Side-chain requirements for a nanobody against a phosphonate transporter ATP-binding protein

A surface that mixes charged and aliphatic groups poses a chemical problem: a binder must cover the nonpolar atoms without stranding polar ones away from water. The site considered here, on the phosphonate ABC transporter ATP-binding protein from Bacteroidia, is of this kind. Its helices set leucine, isoleucine and alanine among lysine, arginine and glutamate, with loops alongside.

Target sequence: MIHTRNIQKVYQRGEHARQALQNINIDIEEGEYVVVSGPSGSGKTTLLGLLSLVDVPSGGEIYFKGTEVAHMSESRRNKLRRKHIAVVFEHIHLIDELTVFENIEMPLLYISYSRKKRRRIVEELMERFRLTHLRRQYPGRLDDFIQQKIALARACSSSPDVIFADEPTGRLNSTESDEFLDLFRELNEAGQTIVMATHSSDAARHGQRIIPLYDGHVVSRVTEPG

Starting nanobody (VHH): AVQLQASGGGFVQPGGSLRLSCAASGFTDSLNVMGWFRQAPGKEREFVSAIYWDDGSTYYADSVKGRFTISRDNSKNTVYLQMNSLRAEDTATYYCAASILKWGFRPKGYSYWGQGTQVTVSS

Structure prediction before any mutation:
């Protein structure tokens, strides 16, 4: 599904260049649950930004479903993102003026579905995520755990080819984190491709495969004490 | 609820052809995907083919590409699997499946299942 060749990313700040990523070669297949693991500053968020087509690399190539995308126009990448990619962020981006149902429905408004069909899809997602009783509530009055579940349900509504998650449990306590990550496991068991970036070793254990990242490089797995 | 009735299985020689059908009944207007899975004895159920209701897109497992064709009849809520150039390794019980959500191509992504139809390829 996603393949990179010699990806690098350099940020220029005045007279200084910071190489955020160097020589990245990774492969993500359909139906995988991959975790990009590493400490703060290792380049995890930068890498997800490139793979999700939000940002462009400074060098190298990215292939999405066989098509090279790093050299596409912004307009073409935006079209691919909207159709194929969803992202779940640590900071929750719900619209407080919309109900729970309406927040989850939003990606479907860009698809030529009838109102009846959109309703059925959203209702199925709400049932699966145990949100049905909150249908008419507004997210600003709900706790962070519930809000993150709503964000995940919204991410699922467009049937994306891949879900990227950047520290998706960073605002959650340990019990909430385990329950939220069980939802990712269930989605992946149903066939959803997932790429999660996290510094948490507990969260990383939920993935099928770990890509350890350190100082902008993919490294060999390090044996951790304890 | 949605009910799925699969048919068209049978015995065929290698190189032969079969056509499976799956008829959906009940509350079918909300379905977004129908497809086929198969399970050989002692193996896990595996994806064969699917067709999306909204845009007609078709998907195939690598092992069947170029030999199998999925199609649908909108007027009868029926999907078909035309299986050509059959091989011994295609021997399995074939299950029709359907869902409201378009996850991926794994059994847990499908909410409704038929009882299966046996396909046996042997000389």
């Amino acid at each position: 599904m996603i393949h990179t060749r010699n990806i690098q990313k350099v940020y220029q700040r005045g007279e200084h260049a910071r190489q955020a990523l160097q020589n990245i070669n990774i492969d993500i297949e359909e139906g995988e649950y991959v975790v990009v693991s590493g400490p703060s500053g290792s380049g995890k968020t930068t890498l997800l930004g490139l793979l999700s087509l939000v940002d462009v690399p400074s060098g190298g190539e990215i292939y999405f479903k066989g098509t090279e995308v790093a050299h596409m126009s912004e307009s073409r990448r935006n079209k691919l993102r909207r159709k194929h990619i969803a992202v779940v962020f640590e900071h929750i981006h719900l619209i407080d003026e919309l109900t729970v149902f309406e927040n989850i429905e939003m990606p479907l408004l860009y698809i030529s579905y009838s109102r009846k069909k959109r309703r059925r899809i959203v209702e199925e997602l709400m049932e699966r995520f145990r949100l049905t009783h909150l249908r008419r509530q507004y997210p600003g009055r709900l706790d962070d755990f519930i809000q993150q579940k709503i964000a995940l349900a919204r991410a699922c509504s467009s049937s994306p080819d891949v879900i990227f998650a950047d520290e998706p449990t960073g605002r959650l306590n340990s019990t909430e984190s385990d329950e939220f990550l069980d939802l990712f496991r269930e989605l992946n068991e149903a066939g959803q491709t997932i790429v999660m970036a996290t510094h948490s070793s507990d969260a990383a254990r939920h993935g099928q495969r770990i890509i350890p990242l350190y100082d902008g490089h993919v490294v060999s797995r390090v044996t951790e004490p304890g | 609820a949605v009910q799925l009735q699969a048919s068209g299985g049978g015995f065929v020689q290698p190189g032969g052809s079969l056509r499976l059908s799956c008829a959906a009944s009940g509350f079918t207007d909300s379905l977004n995907v129908m497809g086929w899975f198969r399970q050989a004895p002692g193996k896990e159920r595996e994806f064969v083919s699917a067709i999306y209701w909204d845009d007609g897109s078709t998907y195939y497992a690598d092992s069947v590409k170029g030999r199998f064709t999925i199609s649908r009849d909108n007027s009868k809520n029926t999907v078909y699997l035309q299986m050509n150039s059959l091989r011994a390794e295609d021997t399995a019980t074939y299950y029709c499946a359907a869902s409201i959500l378009k996850w991926g191509f794994r059994p847990k992504g499908y909410s409704y299942w038929g009882q299966g139809t046996q396909v046996t390829v042997s000389s």

All structures and binding effects here are model predictions, and experiments might show otherwise. Residues are numbered sequentially along each chain, without an antibody numbering scheme.

The starting nanobody meets target Tyr113, Lys116, Lys117 and Arg120 through its CDR1 and CDR2 loops, while CDR3 reaches from target Ile121 and Leu125 across to the segment from Leu187 to Gly191. Each candidate carries one mutation and is compared with the parent sequence, meaning the best design so far.

(1) Incorporating tyrosine in place of Arg106, in CDR3, is predicted to reduce affinity greatly. The arginine hydrogen-bonds to the backbone of target Gly31 and Asn188 and rests against Gly31, Ala190 and Gly191. The variant yields no reliable binding geometry, so it is only an inference that a rigid ring fits this backbone-rich surface less well than a flexible chain. Arginine is retained.

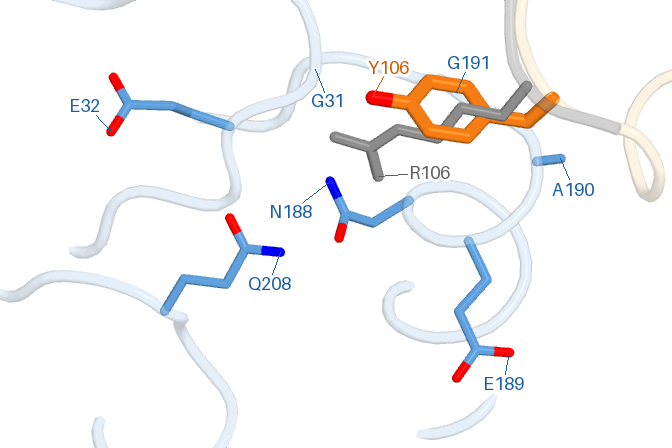
Tyrosine (orange) in place of Arg106 (gray), with target residues in blue, including Gly31, Asn188, Ala190 and Gly191. Only one of the repeated predictions is pictured each time, with dashes for its possible hydrogen bonds; the discussion ignores those that don't recur across predictions.

(2) The variant with tyrosine in place of Gly109, in CDR3, is set against the parent sequence, and its computed binding is far inferior. The glycine only grazes target Ala190, and the variant cannot be placed with confidence. The loop may lack room for a ring here, or may depend on glycine's backbone freedom.

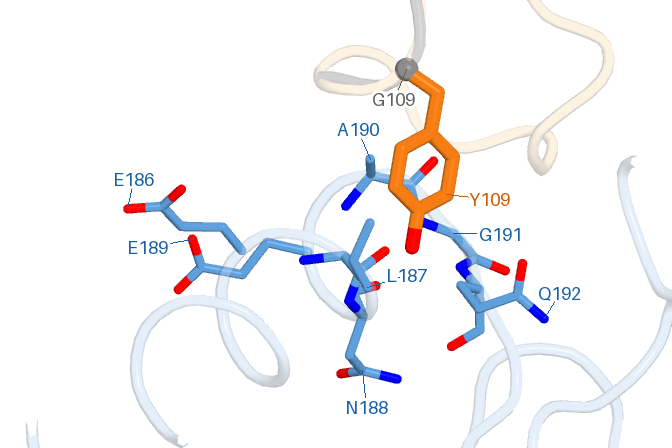
Tyrosine in place of Gly109, overlaid on the parent's pose, beside target residues Glu186 to Gln192.

(3) The binder with serine in place of Gly104, in CDR3, is expected to bind less avidly than the parent sequence. Where glycine brushes target Ala190 and Gly191, serine hydrogen-bonds to the Ala190 backbone, and binder Asn32 gains a bond to target Tyr113. However, binder Asp29, Asp54 and Leu101 respectively lose a salt bridge to target Lys116, a hydrogen bond to Tyr113 and packing against Glu124. Even a small side chain here appears to shift the wider interface.

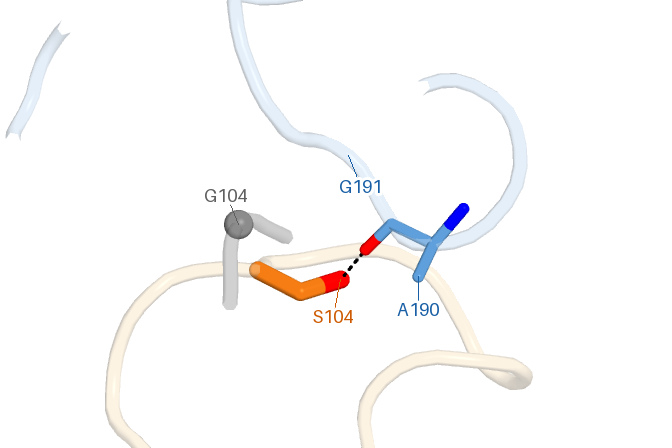
Serine in place of Gly104, with target Ala190 and Gly191.

(4) In summary, arginine in place of Gly109 is a large predicted setback. Glycine's marginal contact with target Ala190 gives way to a complex too uncertain to interpret. Since a flexible cation and an aromatic ring both fare badly, size or backbone conformation is a likelier cause than charge. Glycine stays.

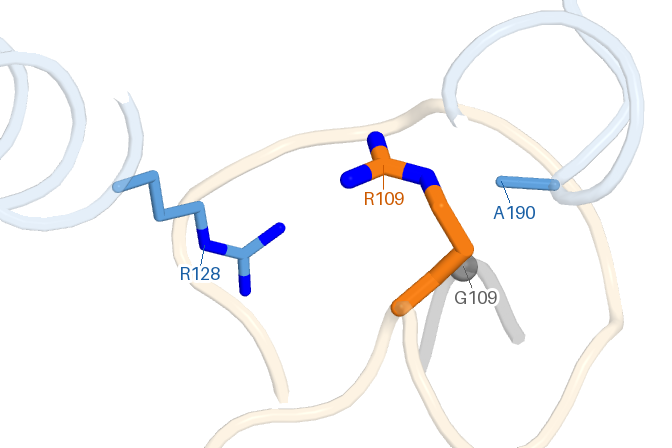
Arginine in place of Gly109, with target Arg128 and Ala190.

(5) On this prediction, arginine in place of Lys108, in CDR3, would make binding weaker. Both residues lie against target Glu189 and Ala190 and form a salt bridge with Glu189. Arginine, however, also brings its charge close to target Arg185, and binder Arg106 loses its packing against target Gly31. Repulsion of the broader guanidinium group plausibly contributes, and lysine is kept.

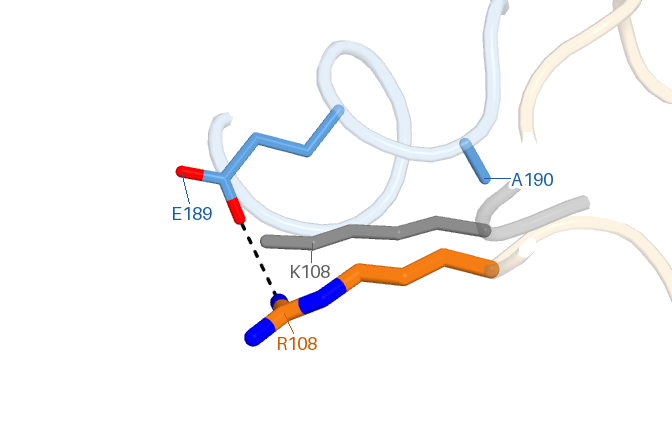
Arginine in place of Lys108, with target Glu189 and Ala190.

(6) Incorporating tyrosine in place of Trp103, in CDR3, is predicted to boost affinity. Tryptophan contacts target Leu125, Arg128, Cys156, Leu187 and Ala190. Tyrosine gives up Leu125 and Cys156 but keeps the rest, adding a hydrogen bond to Arg128 and a main-chain hydrogen bond with the backbone of target Gln192. The smaller ring may let the loop settle closer, although binder Arg106 no longer rests against target Gly31. This candidate becomes the parent sequence.

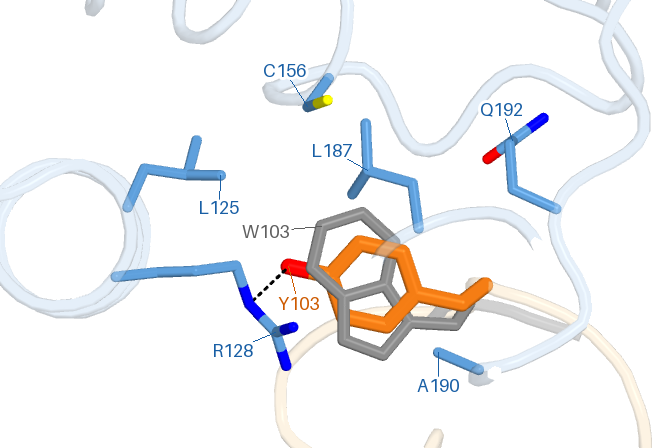
Tyrosine in place of Trp103, among target Leu125, Arg128, Cys156, Leu187, Ala190 and Gln192.

(7) When the variant with threonine in place of Ser30, in CDR1, is set against the parent sequence, its modelled binding is far inferior. Either residue lies against target Arg120. Elsewhere, binder Asp29 gains contact with target Lys116, while binder Tyr103 loses its backbone bond with target Gln192. The added methyl group may tilt the nanobody, but the local contacts do not explain so large a loss.

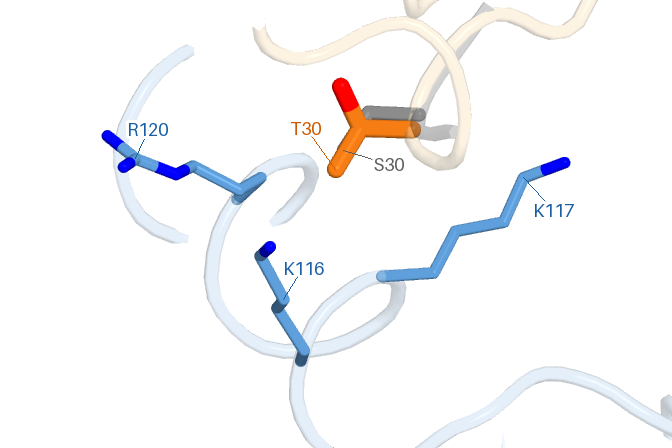
Threonine in place of Ser30, with target Lys116, Lys117 and Arg120.

(8) The binder with tryptophan in place of Ile100, in CDR3, is expected to bind much less avidly than the parent sequence. Isoleucine sits against target Ile121 and Glu124 on a helix face, whereas no dependable arrangement emerges for tryptophan. The indole is probably too bulky for this space, and the mutation is discarded.

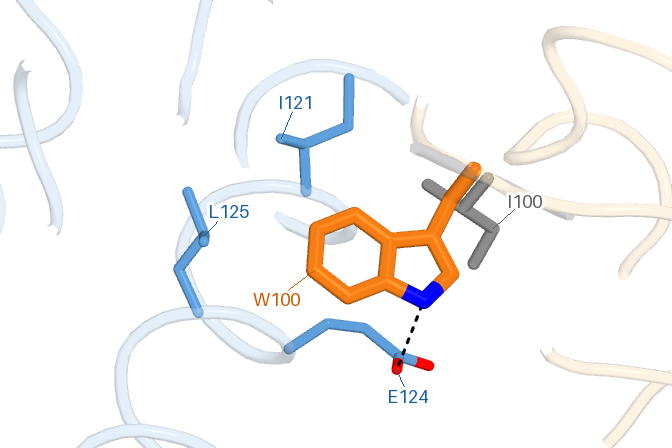
Tryptophan in place of Ile100, with target Ile121, Glu124 and Leu125.

(9) In summary, aspartate in place of Asn32, in CDR1, is a neutral change in predicted binding. Asparagine hydrogen-bonds to target Tyr113 and Lys117. Aspartate keeps the Tyr113 bond and lies against Lys117 in a salt bridge, while binder Tyr103 loses its hydrogen bond to target Arg128. The ion pair may only repay the cost of desolvating a carboxylate. Asparagine is retained.

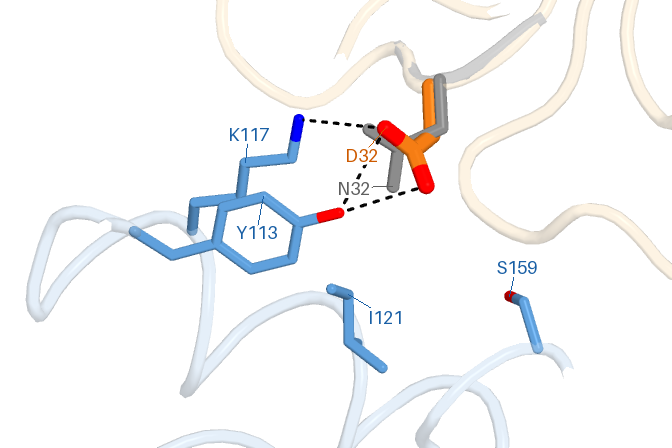
Aspartate in place of Asn32, with target Tyr113, Lys117, Ile121 and Ser159.

(10) On this prediction, valine in place of Gly104 would make binding far weaker. Glycine lies just within reach of target Ala190 and Gly191, and the valine variant has no trustworthy placement. Together with the serine result, this suggests a tight approach or a loop conformation that a β-branched residue cannot readily adopt.

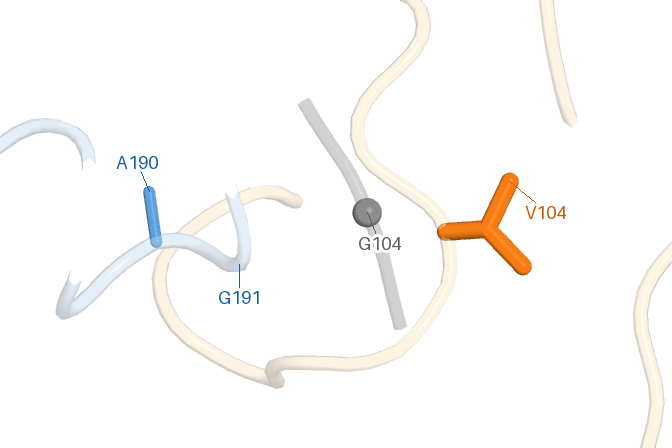
Valine in place of Gly104, overlaid on the parent's pose, with target Ala190 and Gly191.

(11) Incorporating threonine in place of Arg106 is predicted to reduce affinity sharply. Arginine's hydrogen bonds to the backbone of target Gly31 and Asn188 are exchanged for bonds to that of Glu189 and Ala190, and its packing against Ala190 and Gly191 disappears. Binder Asp29 gains contact with target Lys116, but binder Tyr103 loses its backbone bond with target Gln192. A short side chain may reach the target only by displacing the loop.

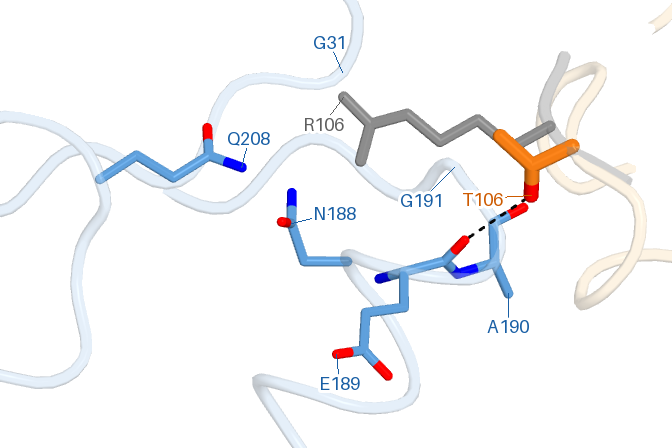
Threonine in place of Arg106, with target Gly31, Asn188 to Gly191, and Gln208.

(12) The variant with isoleucine in place of Lys108 is compared with the parent sequence, and its computed binding is far inferior. Lysine lays its methylene chain along target Glu189 and Ala190 and pairs its charge with the glutamate. The variant's position is unresolved, but isoleucine cannot form that salt bridge, which is a likely part of the penalty.

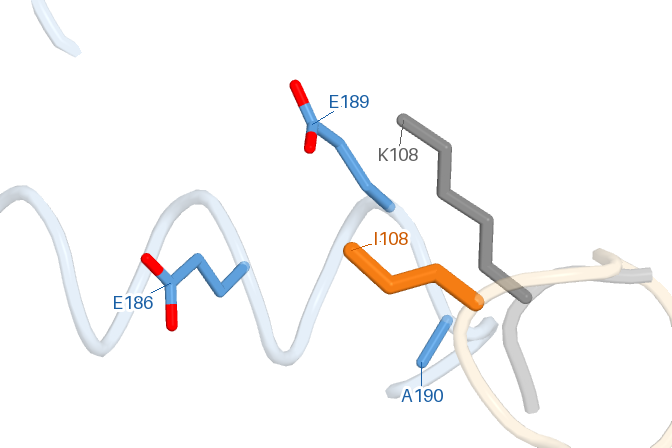
Isoleucine in place of Lys108, with target Glu186, Glu189 and Ala190.

(13) The binder with leucine in place of Gly104 is expected to bind far less avidly than the parent sequence. No credible complex shows what replaces glycine's light contact with target Ala190 and Gly191. Leucine branches farther from the backbone than valine, so β-branching alone cannot be the difficulty; the position seems to disfavor side chains generally.

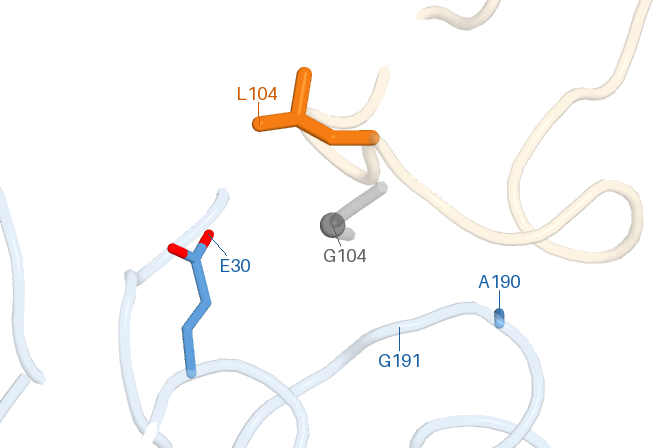
Leucine in place of Gly104, with target Glu30, Ala190 and Gly191.

(14) In summary, leucine in place of Ile100 is a predicted improvement. Leucine preserves the contacts with target Ile121 and Glu124 and also reaches Arg120. That arginine gains a salt bridge with binder Asp29, and its packing with binder Ser30 becomes a hydrogen bond. Binder Leu101 now meets target Ser157, although binder Tyr103 loses its hydrogen bond to target Arg128. Moving the branch point outward seems to seat both loops better, and this candidate becomes the parent sequence.

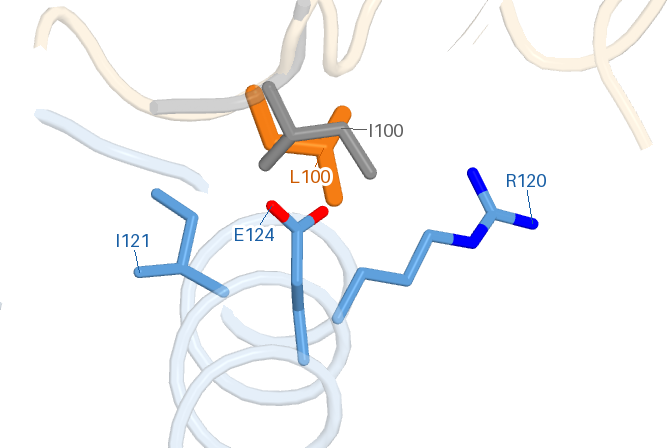
Leucine in place of Ile100, with target Arg120, Ile121 and Glu124.

(15) On this prediction, tyrosine in place of Asn32 would make binding much weaker. The compact amide hydrogen-bonds to target Tyr113 and Lys117, while the variant's contacts cannot be assigned reliably. Because aspartate is tolerated in an earlier parent, the size of the ring is the more probable obstacle. Asparagine stays.

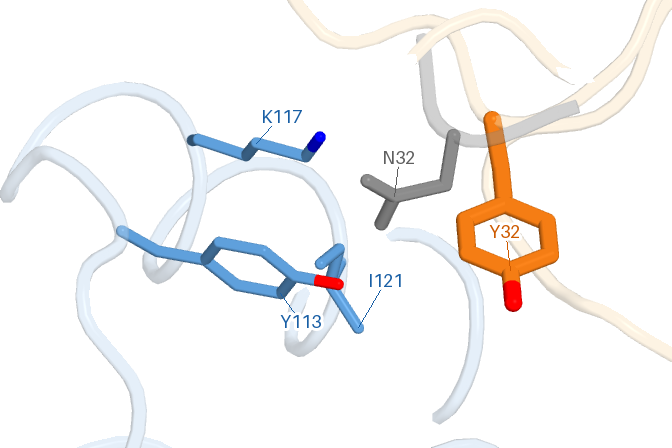
Tyrosine in place of Asn32, with target Tyr113, Lys117 and Ile121.

(16) Incorporating glutamine in place of Arg106 is predicted to leave affinity about the same. Glutamine forfeits the hydrogen bonds to the backbone of target Gly31 and Asn188 but, like arginine in this parent, lies along target Glu189, Ala190 and Gly191. Taken with tyrosine and threonine, this implies that a long, flexible chain matters more than the charge or those bonds. Arginine is carried forward.

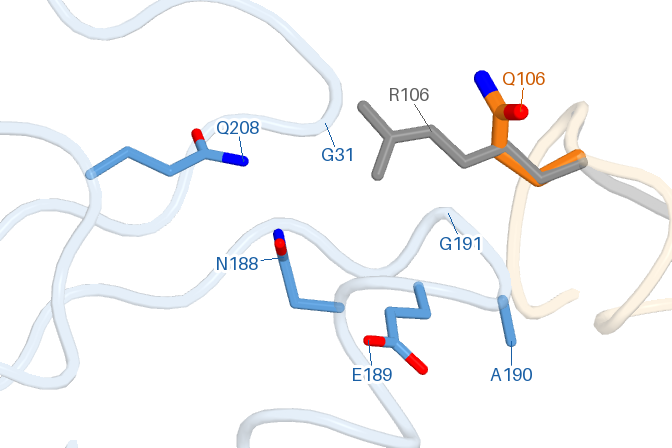
Glutamine in place of Arg106, with target Gly31, Asn188 to Gly191, and Gln208.

(17) The variant with threonine in place of Lys102, in CDR3, is set against the parent sequence, and its modelled binding is inferior. Lysine rests against target Ser159 and bonds to it through the backbone, whereas threonine scarcely reaches it. Binder Leu101 and Arg106 lose contact with target Ser157 and Glu189, and binder Ser111 loses a hydrogen bond to target Glu124. New contacts with target Lys116, Tyr113 and Cys156 apparently do not compensate, and lysine is kept.

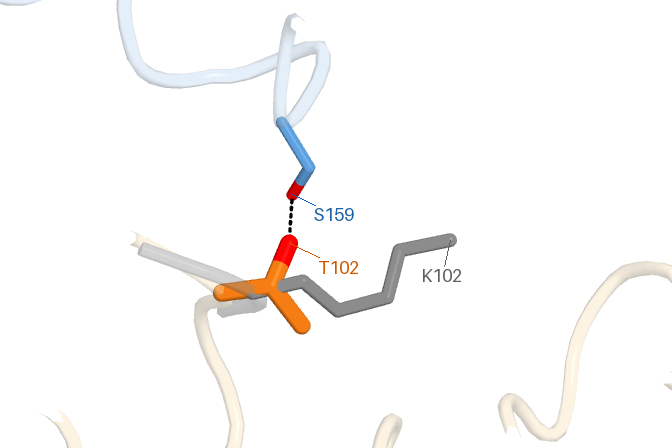
Threonine in place of Lys102, with target Ser159.

The best design is candidate 14, which carries leucine in place of Ile100 and tyrosine in place of Trp103. Its predicted binding is far better than that of the starting nanobody, although the interface is modelled with only moderate confidence.

Final sequence: AVQLQASGGGFVQPGGSLRLSCAASGFTDSLNVMGWFRQAPGKEREFVSAIYWDDGSTYYADSVKGRFTISRDNSKNTVYLQMNSLRAEDTATYYCAASLLKYGFRPKGYSYWGQGTQVTVSS

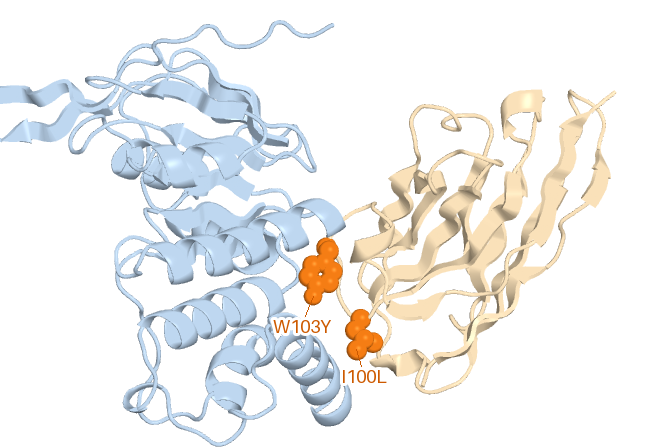
The final complex, with the target pale blue, the binder pale orange, and binder Leu100 and Tyr103 as orange spheres.

The predictions favor an interface carried mainly by CDR3. Binder Leu100 and Leu101 supply aliphatic packing along the target helix from Arg120 to Leu125, and binder Lys102 covers target Ser159. At binder position 103, tyrosine is preferred to tryptophan, and its backbone bond with target Gln192 appears more important than its hydrogen bond to Arg128. Binder position 106 suits a long, flexible residue such as arginine or glutamine, and position 108 suits lysine, paired with target Glu189. CDR1 adds compact polar groups: Asp29 and Ser30 facing target Arg120, and asparagine or aspartate at position 32 facing target Tyr113 and Lys117.

Within the binder, the predictions also favor keeping glycine at 104 and 109. They argue against aromatic rings at 32, 100 and 106, threonine at 30, 102 and 106, and arginine or isoleucine at 108. On this surface, modest changes of shape at existing hydrophobic contacts are expected to serve better than added bulk.